# Side-chain swaps in a minibinder for an FeS cluster biogenesis protein

The target is an FeS cluster biogenesis domain-containing protein.

Target sequence: MKDSNIPITISKRAYDFIKKHGGTVSISLFHGNSSCCTGGITELILSYKAPFDRNKFQKIQHNEIELLIEPNLPLKDTGLKIDLSTFGWIKQLQATGLERF

Starting minibinder: SLEERFDRFFRRAERILRRFLRRYGVTYEILEVYRQPDPWLSPDLLYLAFEIRATHRGRSIEARFLFELDGDEVTIRFFNKRDADKFERLLAQ

Folding the sequences together gives this model.
Amino acid sequence: MKDSNIPITISKRAYDFIKKHGGTVSISLFHGNSSCCTGGITELILSYKAPFDRNKFQKIQHNEIELLIEPNLPLKDTGLKIDLSTFGWIKQLQATGLERF
Amino acid sequence: SLEERFDRFFRRAERILRRFLRRYGVTYEILEVYRQPDPWLSPDLLYLAFEIRATHRGRSIEARFLFELDGDEVTIRFFNKRDADKFERLLAQ
């Protein structure tokens, strides 16, 4: 099982931001269903909240921060990339690497 | 009920979205709403994604915003980097 060796790249800005917010971040797949129409959307999302069933998540220690990663994420071979996006005063973590079909 | 929680969440999220967009002089139309309760993270954690048509100075884009309900706290963010970049370009015209 090769999920345990996910390539992970974290920018310095994202790393520092995660540390400021407690040092733990979870990465999961948002699979949103339309409320009015057929269809859905998917994206990687990050949350500072620990997963309810933490034992099912892959735990990766990256220096002083901890990543909790949903199992079997459909990631590209280049793996998971975490960065900090800014818009004016709004700062938000972004995760990329989701394999799309 | 879960439906009642999503209904209250939706109303709060739209209010936040409206205030955020008004700050930048952006008008909008909601095109689609997507929702997911996320049992992996927490039973108290809900997500809504709003897909909107945003208009500023006669130009329009389609962009998506993600809202997270965590207990009683609702936060707004762009759905992804592409959506943030689109919005930034809309404002920079």
């Amino acid at each position: 099982m090769k999920d345990s060796n996910i390539p992970i790249t974290i920018s310095k800005r994202a790393y520092d931001f995660i540390k400021k917010h407690g040092g733990t971040v979870s990465i999961s797949l948002f699979h949103g269903n339309s409320s009015c129409c057929t269809g859905g959307i998917t994206e990687l999302i990050l949350s500072y909240k620990a997963p309810f069933d933490r034992n099912k998540f892959q735990k990766i220690q990256h220096n002083e921060i901890e990543l909790l990663i949903e199992p079997n994420l459909p990631l590209k071979d280049t793996g998971l990339k975490i960065d900090l996006s800014t818009f004016g005063w709004i700062k938000q973590l972004q995760a990329t690497g989701l394999e799309r079909f | 009920s879960l439906e009642e929680r999503f209904d209250r969440f939706f109303r709060r999220a739209e209010r936040i979205l409206r205030r955020f967009l008004r700050r930048y002089g952006v008008t909008y139309e909601i095109l689609e709403v997507y929702r997911q309760p996320d049992p992996w993270l927490s039973p108290d954690l809900l997500y809504l994604a709003f897909e909107i048509r945003a208009t500023h100075r006669g130009r329009s884009i389609e962009a998506r915003f993600l809202f997270e309900l965590d207990g009683d706290e609702v936060t707004i963010r762009f759905f992804n980097k592409r959506d943030a970049d689109k919005f930034e370009r809309l404002l920079a015209q």

All structures and outcomes here are computational predictions, untested by experiment.

## 1. What do F20H, R23A and F79K do together?

This variant is predicted to bind far worse than the starting design, which remains the baseline. Originally, the binder's helical Phe20 rests against target Phe87 and Ile90, Arg23 grazes target Trp89, and loop residue Phe79 meets target Phe30, Ile41 and Glu43. Losing hydrophobic contact may be responsible, but the variant cannot be placed reliably on the target.

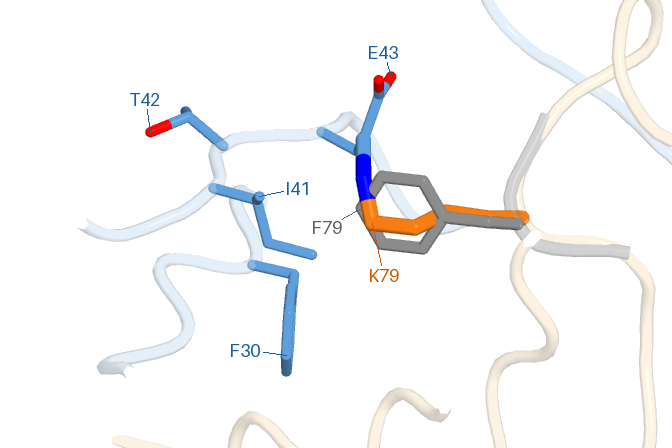
F79K beside target Phe30, Ile41 and Glu43, with the old side chain gray, the new one orange and target residues blue. In every panel, a dashed line is a polar contact in that particular model; the text follows the consensus of the predictions, so the two can differ.

## 2. How about E32D, R35V and E68V?

These strand swaps are predicted to be neutral and are not kept. Asp32 preserves the hydrogen bond to target Ser34, and Val35 still pairs with target Asn33 through the backbone. Val68 gives up a hydrogen bond to target Ser47, at no evident net cost.

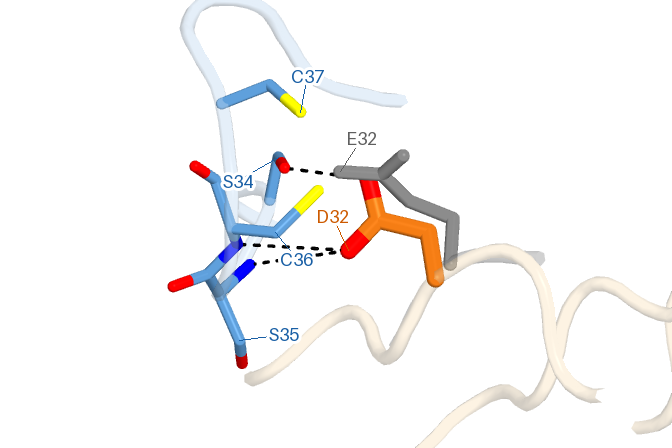
E32D beside target Ser34, Ser35 and Cys36.

## 3. What does Q36I change?

The swap is predicted to destabilize the complex. In a binder loop, Gln36 touches target Phe30 and His31 and hydrogen-bonds to the latter's backbone. Isoleucine retains only Phe30, and its lack of a polar tip probably explains the cost.

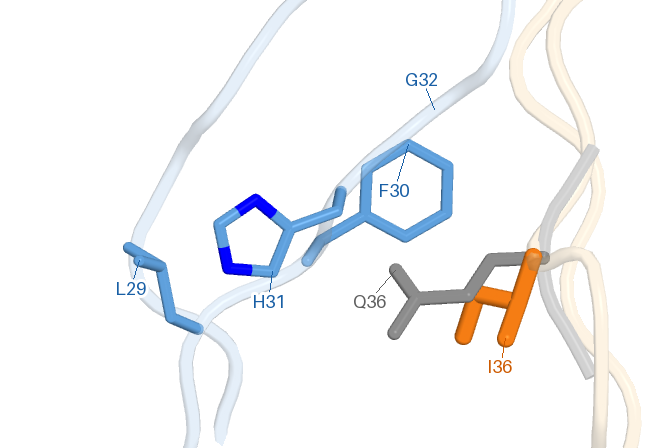
Q36I near target Phe30 and His31.

## 4. How does Y34L fare?

It is predicted to bind worse. Tyr34, on the binder's first strand, lies across target Gly32, Asn33, Ser34, Gly40 and Ile41. Glycines leave backbone exposed, which likely suits a flat ring. Leucine misses target Ser34 and Gly40, and neighboring binder Arg35 loses its backbone bond to target Asn33.

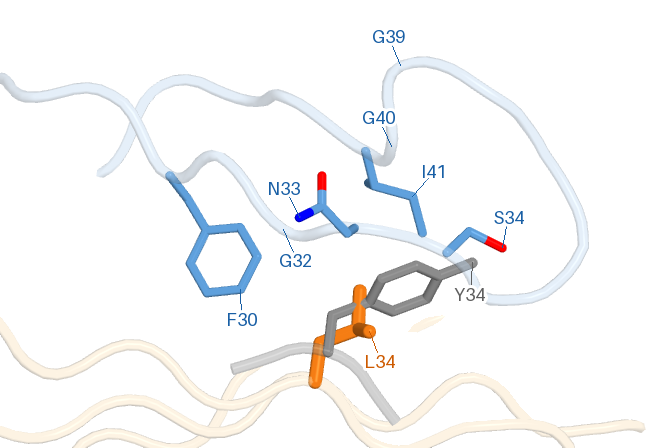
Y34L among target Gly32, Asn33, Ser34, Gly40 and Ile41.

## 5. What happens with K81E?

The charge reversal is predicted to be deleterious. Glu81, in the binder's second helix, still touches target Gln94, but the backbone hydrogen bond that Lys81 makes to it disappears, perhaps through a small shift of the helix.

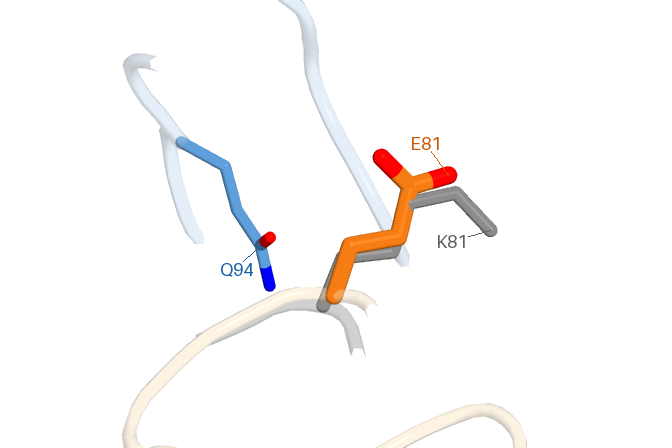
K81E next to target Gln94.

## 6. What is the effect of Y34Q?

Glutamine is predicted to destabilize the complex. It reaches target Gly32 and Ile41 but leaves Asn33, Ser34 and Gly40. With both a hydrophobic and a polar replacement falling short, tyrosine's broad shape seems to be what counts.

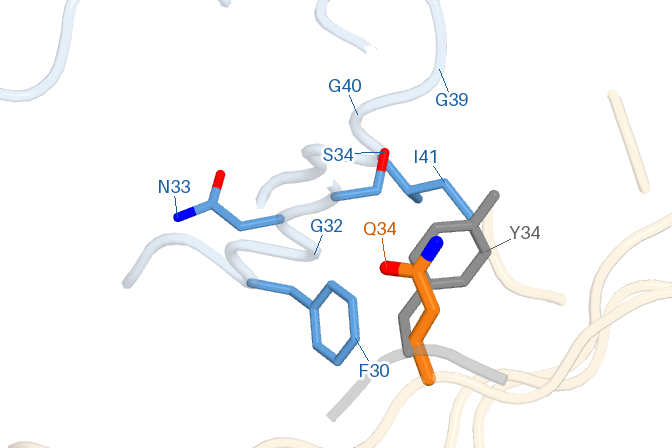
Y34Q with target Gly32, Asn33, Ser34, Gly40 and Ile41.

## 7. What does E32Y do?

This variant is predicted to bind worse. On the binder's first strand, tyrosine trades glutamate's hydrogen bond to target Ser34 for contact with target Cys36 and Cys37, apparently a poor exchange.

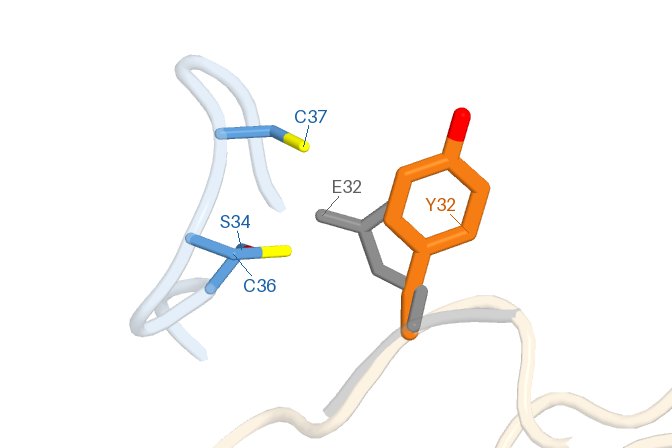
E32Y near target Ser34, Cys36 and Cys37.

## 8. What comes of L41V, L66E and F79V?

The combination is predicted to be strongly deleterious, and it yields no dependable binding arrangement. In the baseline, Leu41 meets target Pro51 and Phe57, while binder Leu66 and Phe79 both cover target Phe30. The valines shrink loop side chains, and Glu66 puts a charge on a strand facing hydrophobic residues. Any of these could contribute.

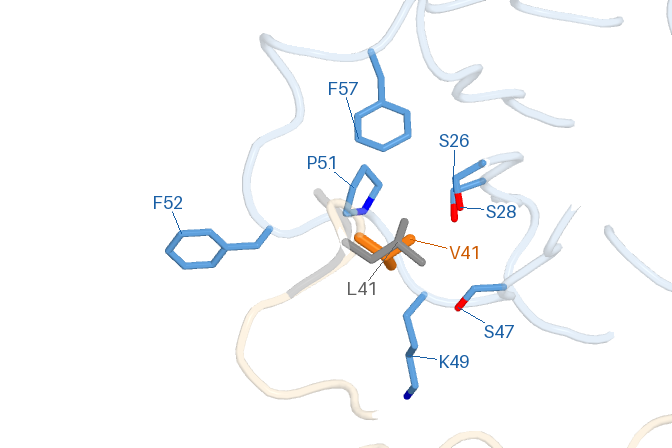
L41V beside target Pro51, Phe52 and Phe57.

## 9. How do P43M, K81H and F87M fare?

The predicted effect is neutral, so the baseline stays. Met43 in the binder's loop still touches target Phe52, and Met87 in its second helix still touches the target's Phe87. His81 keeps the backbone bond to target Gln94, suggesting that lysine itself is dispensable.

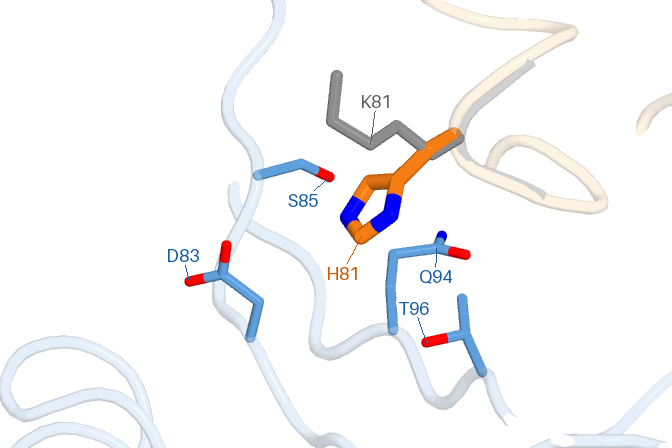
K81H near target Ser85 and Gln94.

## 10. What about R77T?

The swap is predicted to destabilize the complex. From the binder's fourth strand, Arg77 hydrogen-bonds to the backbone of target Leu46. Threonine retains contact with target Gln92 but loses that bond, probably because it is too short.

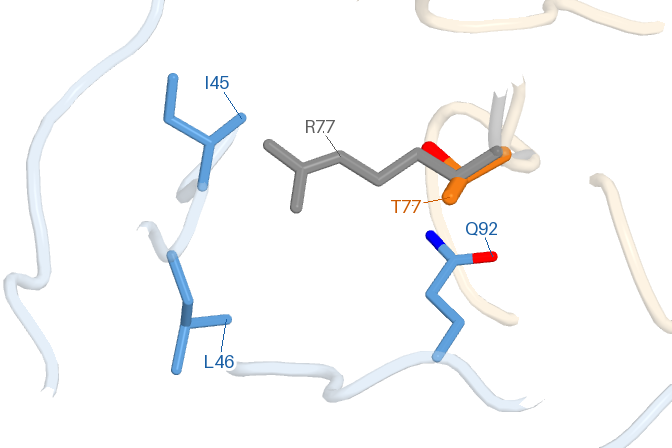
R77T with target Leu46 and Gln92.

## 11. What does F79H change?

Histidine is predicted to be neutral and is not adopted. Its ring still meets target Phe30 and Glu43, while binder Arg64 takes up contact with target Ile41. This loop position seems to tolerate a more polar ring.

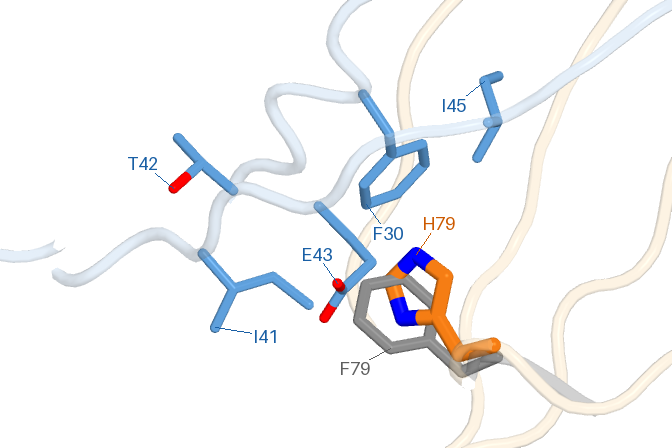
F79H beside target Phe30, Ile41 and Glu43.

## 12. What happens with Q36F, L45H and K81M?

This variant is predicted to bind much worse. Phe36 loses the hydrogen bond to target His31, and Met81 the backbone bond to target Gln94, although His45 on the second strand leans against target Lys49. The losses echo variants 3 and 5, but their shares cannot be separated.

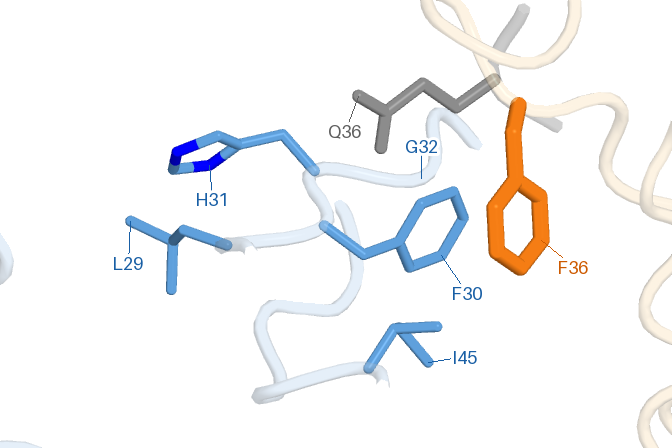
Q36F near target Phe30 and His31.

## 13. How about Y24D, E32I and A49I?

Together they are predicted to destabilize the complex severely. Asp24, in the first helix, abandons target Phe87, and Ile32 cannot hydrogen-bond to target Ser34. Ile49, on the second strand, adds contact with target Ile41, while binder Gln36 loses target His31. The losses plausibly dominate, leaving Ile49's own effect unknown.

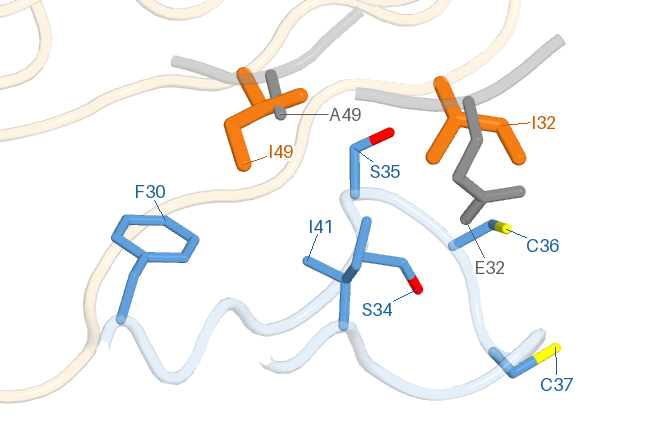
E32I and A49I with target Phe30, Ser34 and Ile41.

## 14. What do E32Y, S42V and Y47F do?

The set is predicted to be deleterious. Tyr32 again forfeits the bond to target Ser34, and loop residue Val42 lets go of target Lys49. Phe47, on the second strand, maintains contact with target Phe30 and Ile45. E32Y is a likely contributor, given its cost alone.

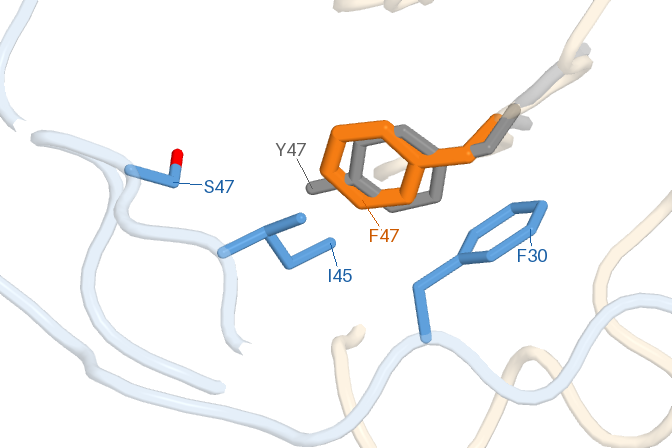
Y47F beside target Phe30 and Ile45.

## 15. What comes of W40A, Y47W and A84Q?

This variant is predicted to bind better and becomes the baseline. Where Ala84 in the second helix only grazes target Phe87, Gln84 hydrogen-bonds to target Ser85, Gln94 and the Thr86 backbone. Trp47 sets a larger ring against target Phe30 and Ile45. In the loop, Ala40 sheds tryptophan's contacts with target Lys56 and Phe57 but makes backbone bonds to Asp53 as well as Phe52. Gln84's polar network is an appealing explanation, though no variant isolates it.

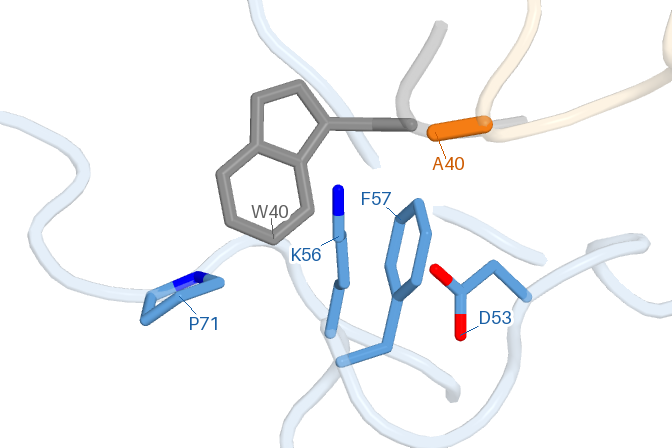
W40A near target Asp53, Lys56 and Phe57.

## 16. What is the effect of A49V?

The swap is predicted to stabilize the complex further and is kept. Valine holds alanine's contact with target Phe30 and extends to target Ile41. Its branched side chain suits a strand and probably fills spare room over this hydrophobic patch. Nearby, binder Leu66 trades target Phe30 for Ile45.

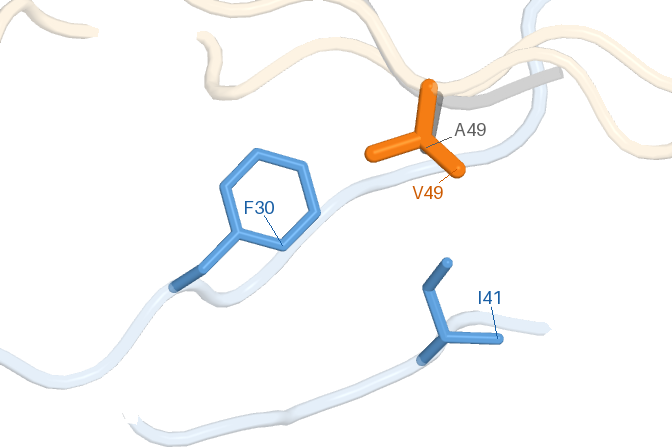
A49V beside target Phe30 and Ile41.

## What does this target want from a binder?

The best design carries W40A, Y47W, A49V and A84Q and is predicted to bind far better than the start.

Final minibinder: SLEERFDRFFRRAERILRRFLRRYGVTYEILEVYRQPDPALSPDLLWLVFEIRATHRGRSIEARFLFELDGDEVTIRFFNKRDQDKFERLLAQ

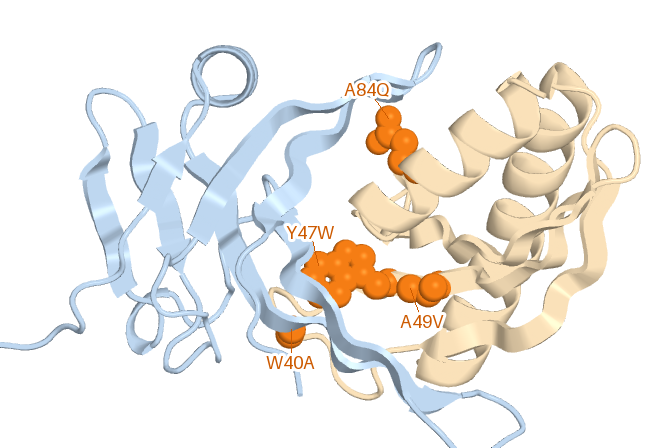
The final complex, with the target pale blue, the binder pale orange and side chains that differ from the start as orange spheres.

The predictions favor hydrophobic cover for target Phe30, Ile41 and Ile45, supplied by binder Trp47, Val49, Leu66 and a ring at position 79. Around target Phe87, the design retains the binder's aromatic Phe20, Tyr24 and Phe78. Along target Gly32 to Ser35, the predictions favor backbone pairing, a broad ring at binder position 34 and an acidic hydrogen-bond partner at 32.

Polar side chains with sufficient reach, as in binder Gln36, Arg77 and probably Gln84, are also favored, along with a residue at 81 that preserves the backbone bond to target Gln94. The swaps to avoid are those that shrink Tyr34, trade these hydrogen bonds for bulk or, on the less certain evidence of combined swaps, put charges against the hydrophobic patches.